The target is a DUF4365 domain-containing protein from Cyanophyceae.

Target sequence: MDVREVIGERGESIFRVLITRKHPTRGYLFEHPRFLGEKKRTIDFHVELFHEESLIPFFFVQVKSTSEGYTQREHRLKVQVTATDMKRLAAYPAPTYIVGIDEPGEQGYIRPIRKCEMLAVRRFER

Starting binder: NSIEEKVKASGGLVQAKVILFLLAYVLVKPGDELPELQKEDIRESLEYWEEMGFTEEEIKELFGENPEVFEEVMKKVNS

This is the structural model for those sequences.
């Protein structure tokens, strides 16, 4: 296993730890993430809200990890997502997010995938 | 225009932005700043809800049992 694979697996483990962190007064916000990496392209996890209601049932996450830290000028985490991966993520039928993991800092950052805008456009194209 | 009607009209985008706030809360360590790109995503979400006609109280209702998360994330954005 090369170093990049270890960083990726650590990133997935860090994501699991972070997303199951308790809110001080509300308790758990999310159920334990289900790993889908062997079953779904580009998606790593299926996640449900802990206090699940019919209105917000679940969402998908792709985890991207790096050990290279942040860009100097804009302080952005050095992770990459291809346009092809963005298209695949946008096509999934549930809300989808990319979580970037700073592997040495064990900290995460999110970017949403804009698939709900794509659904709205399709409503008008009939 | 009820909350339910506005939520339906969004095609799920209203709820997806709630999930964004919840994720922003849990993924960044207490005391750490949100990165500027995350702050911008949060501001855009607030603008979207406002354009859809949600009041602040209606926005908090979207968070269900977790209205505190909205306020805590907004404090980080505004700090």
């Amino acid at each position: 296993m090369d170093v990049r694979e270890v960083i990726g697996e650590r990133g997935e483990s860090i994501f699991r730890v972070l997303i199951t962190r308790k809110h001080p007064t509300r308790g758990y916000l999310f159920e334990h993430p289900r790993f889908l990496g062997e079953k779904k392209r580009t998606i790593d996890f299926h996640v449900e809200l802990f206090h699940e209601e019919s209105l917000i049932p679940f969402f998908f996450v792709q985890v991207k990890s790096t050990s290279e830290g942040y860009t100097q000028r804009e302080h952005r985490l050095k992770v990459q997502v291809t346009a092809t991966d963005m298209k695949r993520l946008a096509a999934y039928p549930a809300p989808t997010y990319i979580v970037g993991i700073d592997e040495p800092g064990e900290q995460g950052y999110i970017r949403p995938i804009r698939k709900c805008e794509m659904l709205a456009v399709r409503r008008f194209e009939r | 225009n009820s909350i339910e009607e506005k939520v339906k009209a969004s095609g799920g985008l209203v709820q997806a932005k709630v999930i964004l706030f919840l994720l922003a809360y849990v993924l960044v360590k207490p005391g750490d700043e949100l990165p500027e790109l995350q702050k911008e995503d949060i501001r855009e979400s607030l603008e979207y809800w406002e354009e859809m006609g949600f009041t602040e109280e209606e926005i908090k209702e979207l968070f269900g049992e977790n209205p505190e998360v909205f306020e805590e994330v907004m404090k980080k954005v505004n700090s």

All structures and binding effects described here are computed predictions, not experimental measurements.

## Variant 1: L23H

Leu23, in the binder's second helix, sits among the target's Ile19, Phe30, Phe59, Tyr97 and Ile110. Swapping it for histidine is predicted to be severely damaging. The model finds no reliable placement for this binder, probably because a polar ring is costly to bury in so hydrophobic a pocket.

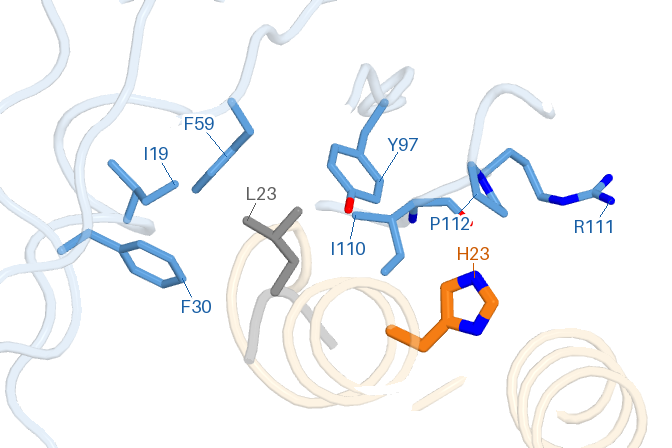
L23H laid onto the earlier pose near target Ile19, Phe30, Phe59, Tyr97 and Ile110, with the old side chain gray, the new one orange and target residues blue. In every panel, a dashed line is a polar contact in that particular model; the text counts only contacts that most of the models share.

## Variant 2: G12V + D41W

The binder's Gly12 has no lasting target contact, while Asp41, in the third helix, lies against the target's Arg111 and Pro112 and forms a salt bridge with Arg111. The pair of swaps is expected to reduce affinity. Val12 reaches the target's Ile56 and Pro95, but Trp41 keeps only Pro112, and the binder's Gln38 loses a hydrogen bond. The missing charge pair is a plausible cause, though neither swap is tested alone.

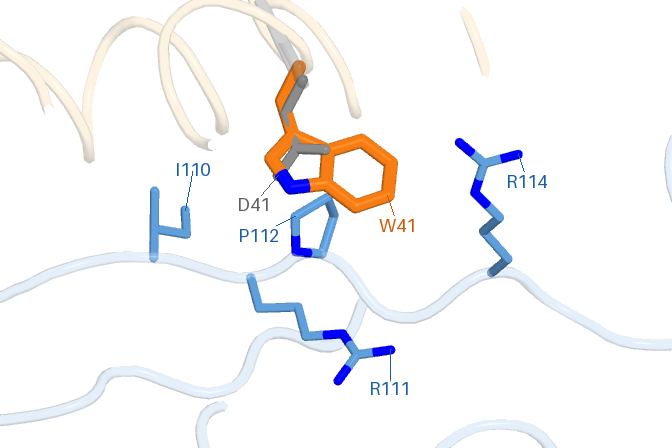
D41W beside target Ile110, Arg111, Pro112 and Arg114.

## Variant 3: G11A + V26P

Gly11 lies in a binder loop without steady target contact. Val26, near the end of the second helix, touches the target's Ile19, Leu29 and Phe30, and its backbone hydrogen-bonds to Arg21. Predicted binding is sharply reduced, and no dependable complex emerges. Proline lacks an amide hydrogen and may distort the helix end, but the alanine could also contribute.

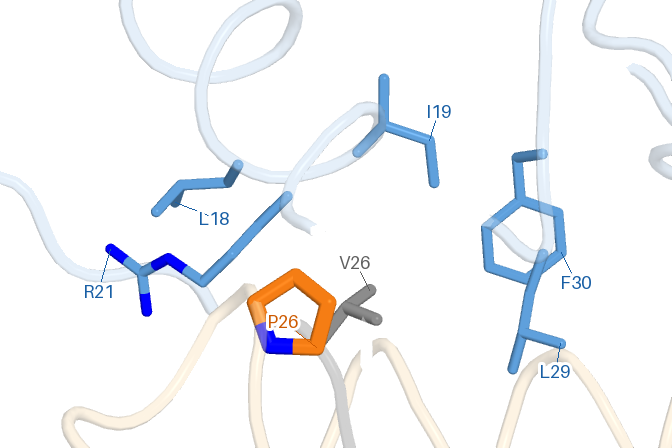
V26P near target Leu18, Ile19, Arg21, Leu29 and Phe30.

## Variant 4: Y25F

The binder's Tyr25 rests against the target's His23 and Leu29, and phenylalanine removes only its hydroxyl. This variant comes out far behind in the prediction, with no trustworthy binding position. The tyrosine's contacts do not explain so large an effect.

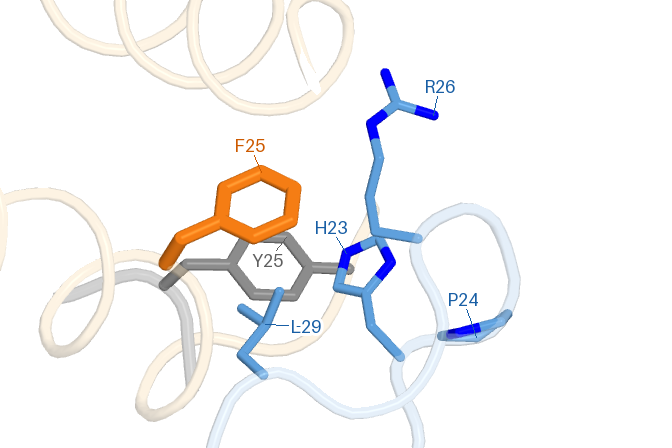
Y25F near target His23, Pro24, Arg26 and Leu29.

## Variant 5: L13E

Leu13, at the start of the binder's second helix, has no persistent contact with the target. Glutamate here is expected to enhance affinity, and this variant becomes the running best. Glu13 makes no steady contact either, and a backbone hydrogen bond between binder Leu27 and target Gly108 disappears. The benefit may be indirect, since a negative charge generally suits the first turn of a helix.

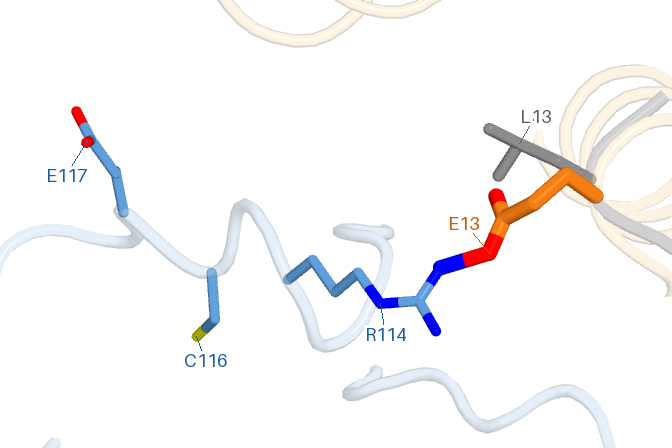
L13E with target Arg114, Cys116 and Glu117.

## Variant 6: V26I

Isoleucine adds a carbon to the binder's Val26, which nestles against the target's Ile19, Leu29 and Phe30. The variant is predicted to bind more weakly than the running best. Ile26 keeps the backbone hydrogen bond to the target's Arg21 and now leans on that residue, but loses Leu29. The site may suit the smaller side chain better.

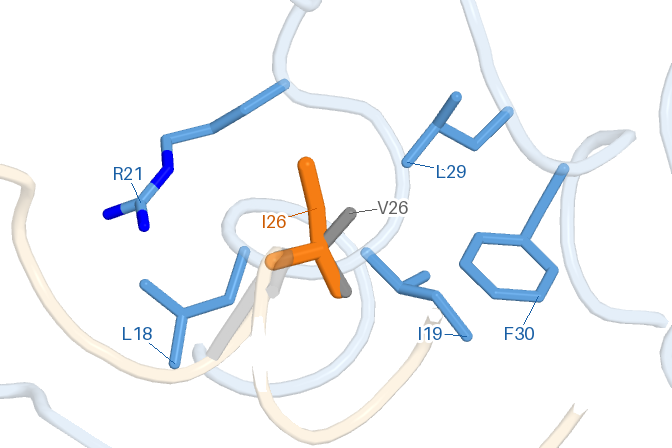
V26I among target Leu18, Ile19, Arg21, Leu29 and Phe30.

## Variant 7: Y25I + P67S

In the running best, Tyr25 touches the target's His23 and Leu29, with a backbone hydrogen bond to Arg21. Pro67, in the binder's fifth helix, has no steady partner. Predicted binding is improved, and both swaps join L13E in the new running best.

Ile25 only grazes His23 and Leu29, and Ser67 makes no lasting contact. Elsewhere, binder Ile19 trades target Ile56 for Leu49, binder Leu37 reaches target Arg111, and binder Glu68 hydrogen-bonds to target Thr25. The binder may be settling into a better fit, though neither swap can take the credit alone. Position 25 apparently needs neither a ring nor a hydroxyl in this setting, which leaves Y25F unexplained.

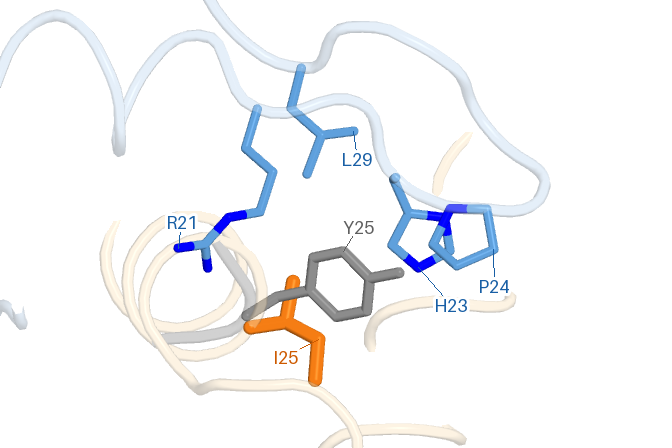
Y25I near target Arg21, His23, Pro24 and Leu29.

## Variant 8: I25Y + V26I

Tyrosine returns in place of the binder's lightly engaged Ile25, and isoleucine replaces Val26, which now contacts the target's Ile19, Arg21 and Phe30. The combination comes out behind in the prediction. Tyr25 meets the target's His23 and Ile26 adds Leu29, but binder Ile19 loses target Pro95 and binder Glu68 loses target Arg26. Added bulk here may loosen the fit elsewhere, although V26I could account for the result by itself.

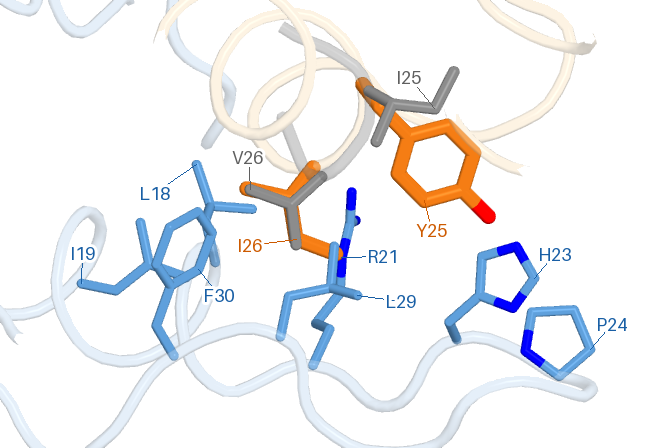
V26I and I25Y beside target Leu18, Ile19, Arg21, His23, Leu29 and Phe30.

## Variant 9: V26I + L37E

The swap of Val26, next to the target's Ile19, Arg21 and Phe30, is paired with one at Leu37, which lies in the binder's third helix against the target's Arg76 and Arg111. Together they are expected to reduce affinity. Glu37 forms salt bridges with both arginines, while Ile26 shifts from target Ile19 toward His23 and Leu29. Binder Leu23 and Leu27 lose target Ile19 and Ile110, respectively, so the new charge pairs may not repay the poorer hydrophobic fit.

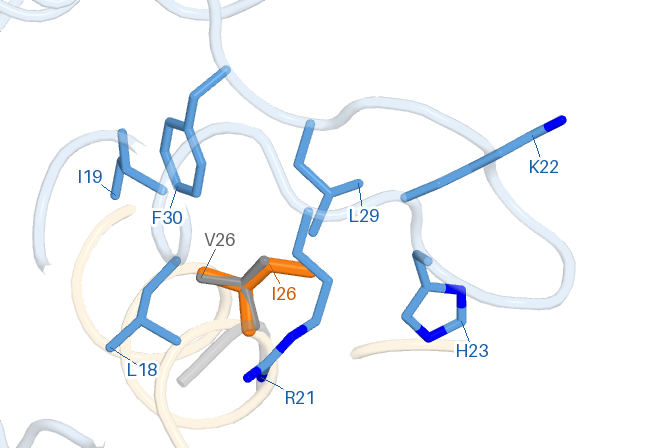
V26I with target Leu18, Ile19, Arg21, His23, Leu29 and Phe30.

## Variant 10: I25Y + D32N

The binder's Ile25 brushes the target's His23 and Leu29, and Asp32, in the loop after the second helix, brushes Gln107. With tyrosine and asparagine in their places, predicted binding is reduced. Tyr25 regains its earlier contacts and Asn32 hydrogen-bonds to Gln107, but binder Lys29 loses Gln107 and binder Ile19 loses target Pro95. Local gains seem to be offset elsewhere, and either swap could be responsible.

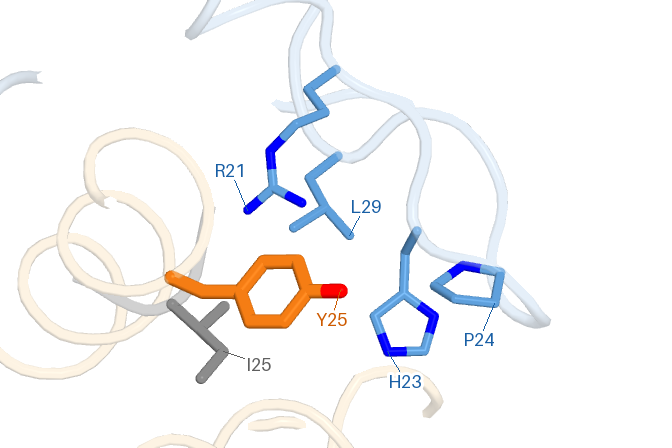
I25Y beside target Arg21, His23, Pro24 and Leu29.

## Variant 11: I19G + E68Q

The binder's Ile19, in the second helix, fits against the target's Leu49, Phe59, Pro95 and Tyr97. Glu68 hydrogen-bonds to the target's Thr25 and touches Arg26. This variant is predicted to bind much more weakly. Gly19 only skims target Ile56 and Tyr97, while Gln68 keeps the hydrogen bond but loses Arg26. Glycine empties a hydrophobic site and tends to destabilize helices, making it the likelier cause, though the lost charge may matter too.

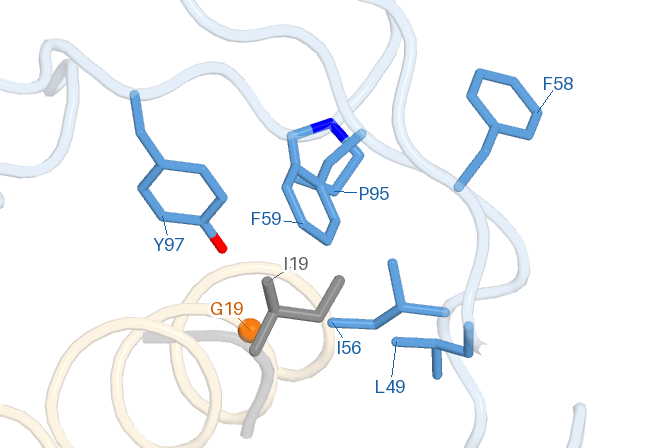
I19G near target Leu49, Ile56, Phe58, Phe59, Pro95 and Tyr97.

## Variant 12: V26I

This swap is now made alone on the updated running best, where Val26 touches the target's Ile19, Arg21 and Phe30. It is again predicted to be damaging. Ile26 gains target His23 and Leu29 but gives up Ile19, and its binder neighbor Leu27 loses target Gly108. Isoleucine fares worse whether or not it reaches Leu29, suggesting that its extra bulk unsettles the helix end.

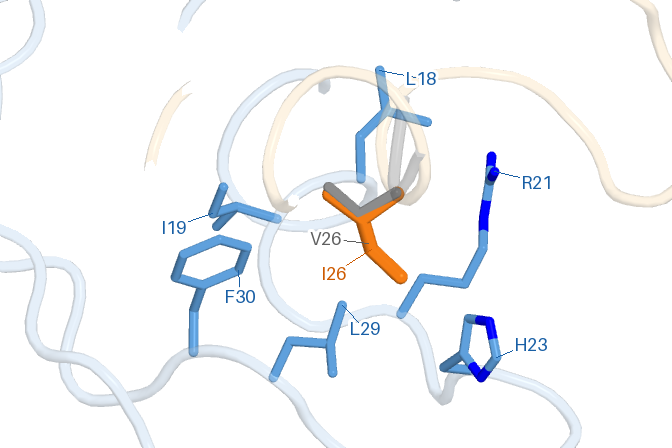
V26I amid target Leu18, Ile19, Arg21, His23, Leu29 and Phe30.

## Variant 13: D32N

The binder's Asp32 makes only glancing contact with the target's Gln107, and asparagine removes its charge while keeping its shape. Predicted binding is reduced. Asn32 is just as loosely engaged, and binder Leu23 loses target Ile19. The local contacts offer no clear reason, but this swap may explain the result of variant 10 without any effect from Tyr25.

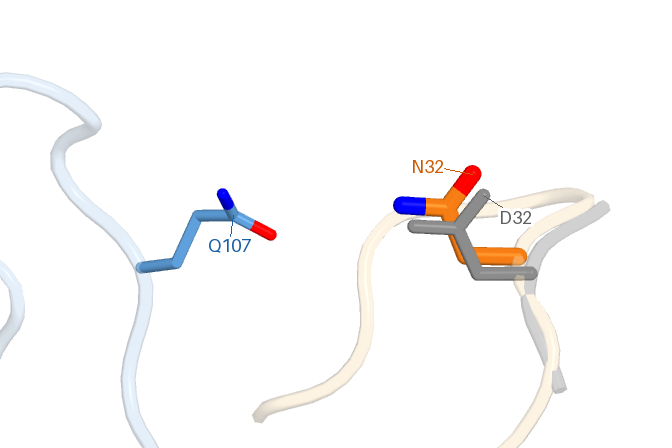
D32N next to target Gln107.

## Variant 14: V28Q

Val28, just past the binder's second helix, hydrogen-bonds to the target's Arg21 through its backbone. Glutamine is predicted to be tolerated, with binding essentially unchanged, and the swap is not carried forward. Gln28 keeps the same bond, which probably explains why the side chain matters little.

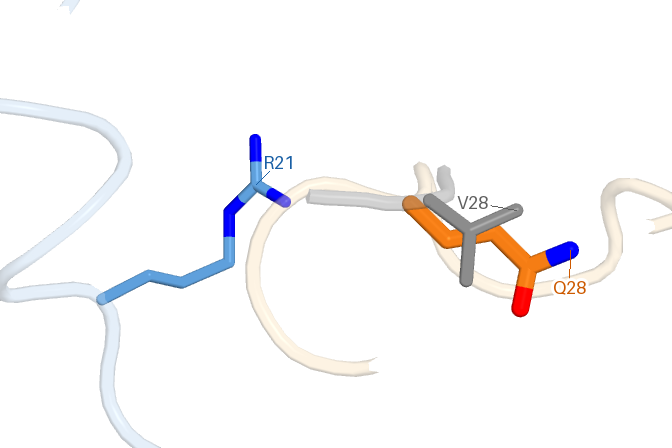
V28Q next to target Arg21.

## Variant 15: L37E

Here glutamate is the only change, replacing the binder's Leu37 against the target's Arg76 and Arg111. It is expected to reduce affinity greatly. Glu37 forms a salt bridge with Arg111 but loses Arg76. Arginine has a long hydrocarbon stem, and leucine's contact with these stems may be worth more than an exposed charge pair. The milder loss in variant 9, where Glu37 bridges both arginines, is consistent with partial compensation.

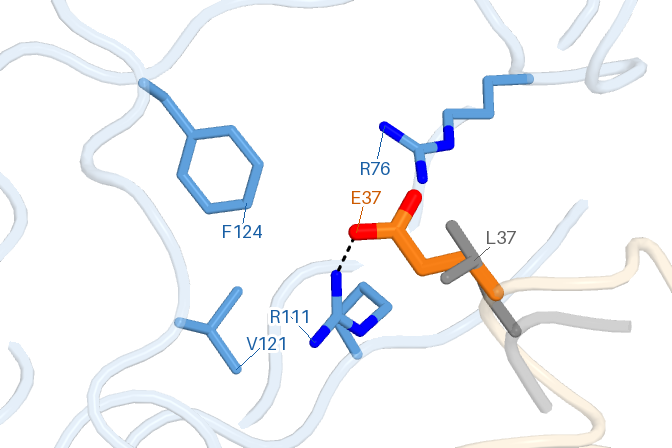
L37E with target Arg76, Arg111, Val121 and Phe124.

## Variant 16: Q38M

Gln38, in the binder's third helix, lies against the target's Ile110. The methionine variant comes out behind in the prediction. Met38 adds contact with target Tyr109, but binder Leu27 loses target Gly108 and binder Lys29 loses target Gln107. A hydrophobic side chain here may disturb how the neighboring binder segment meets this strand.

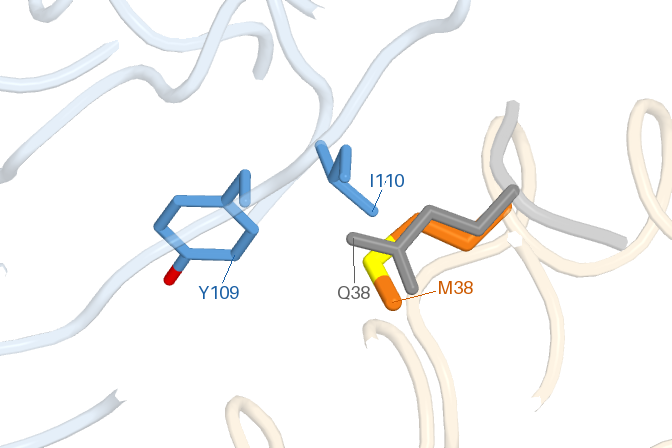
Q38M beside target Tyr109 and Ile110.

## The resulting design

The overall best is variant 7, carrying L13E + Y25I + P67S. It is predicted to bind much more tightly than the starting binder, with a confidently modelled interface.

Final binder: NSIEEKVKASGGEVQAKVILFLLAIVLVKPGDELPELQKEDIRESLEYWEEMGFTEEEIKELFGENSEVFEEVMKKVNS

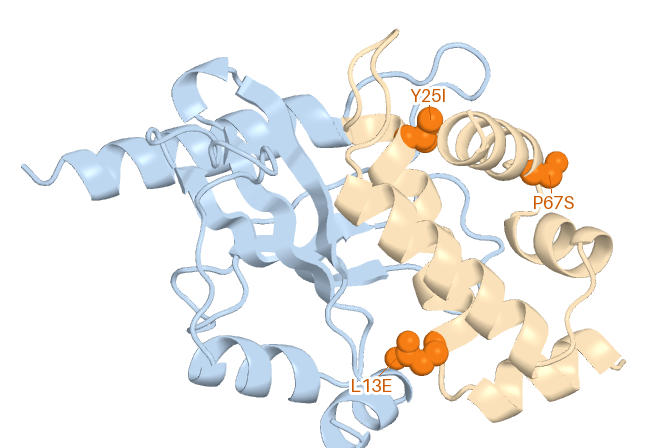
The whole final complex, with the target pale blue, the binder pale orange and the side chains that differ from the start as orange spheres.

## What this target wants

The predictions favor a helix that lays aliphatic side chains across the target's hydrophobic surface, around Phe30, Phe59, Pro95, Tyr97 and Ile110. The binder's Ile19 and Leu23 are central, supported by Ala16, Leu20, Leu22 and Leu27. Histidine at 23 is strongly disfavored, as is the variant with glycine at 19.

At the helix end, the binder's backbone at positions 26 to 28 hydrogen-bonds to the target's Arg21. The predictions prefer valine to isoleucine at 26 and give reason to avoid proline there, while position 28 accepts valine or glutamine.

Around the target's arginines, the favored binder offers both hydrophobic and acidic groups. Leu37 covers Arg76 and Arg111, where glutamate does worse despite its complementary charge, and Asp41 and Glu44 supply salt bridges to the patch formed by Arg111 and Arg114. The binder's Asp32 and Gln38 are preferred to asparagine and methionine, respectively.

Finally, the predictions favor glutamate at binder position 13, and isoleucine at 25 together with serine at 67, while phenylalanine at 25 fares poorly. None of the retained side chains grips the target, so the modelled gains probably come from how the binder holds its shape and presents the residues that do.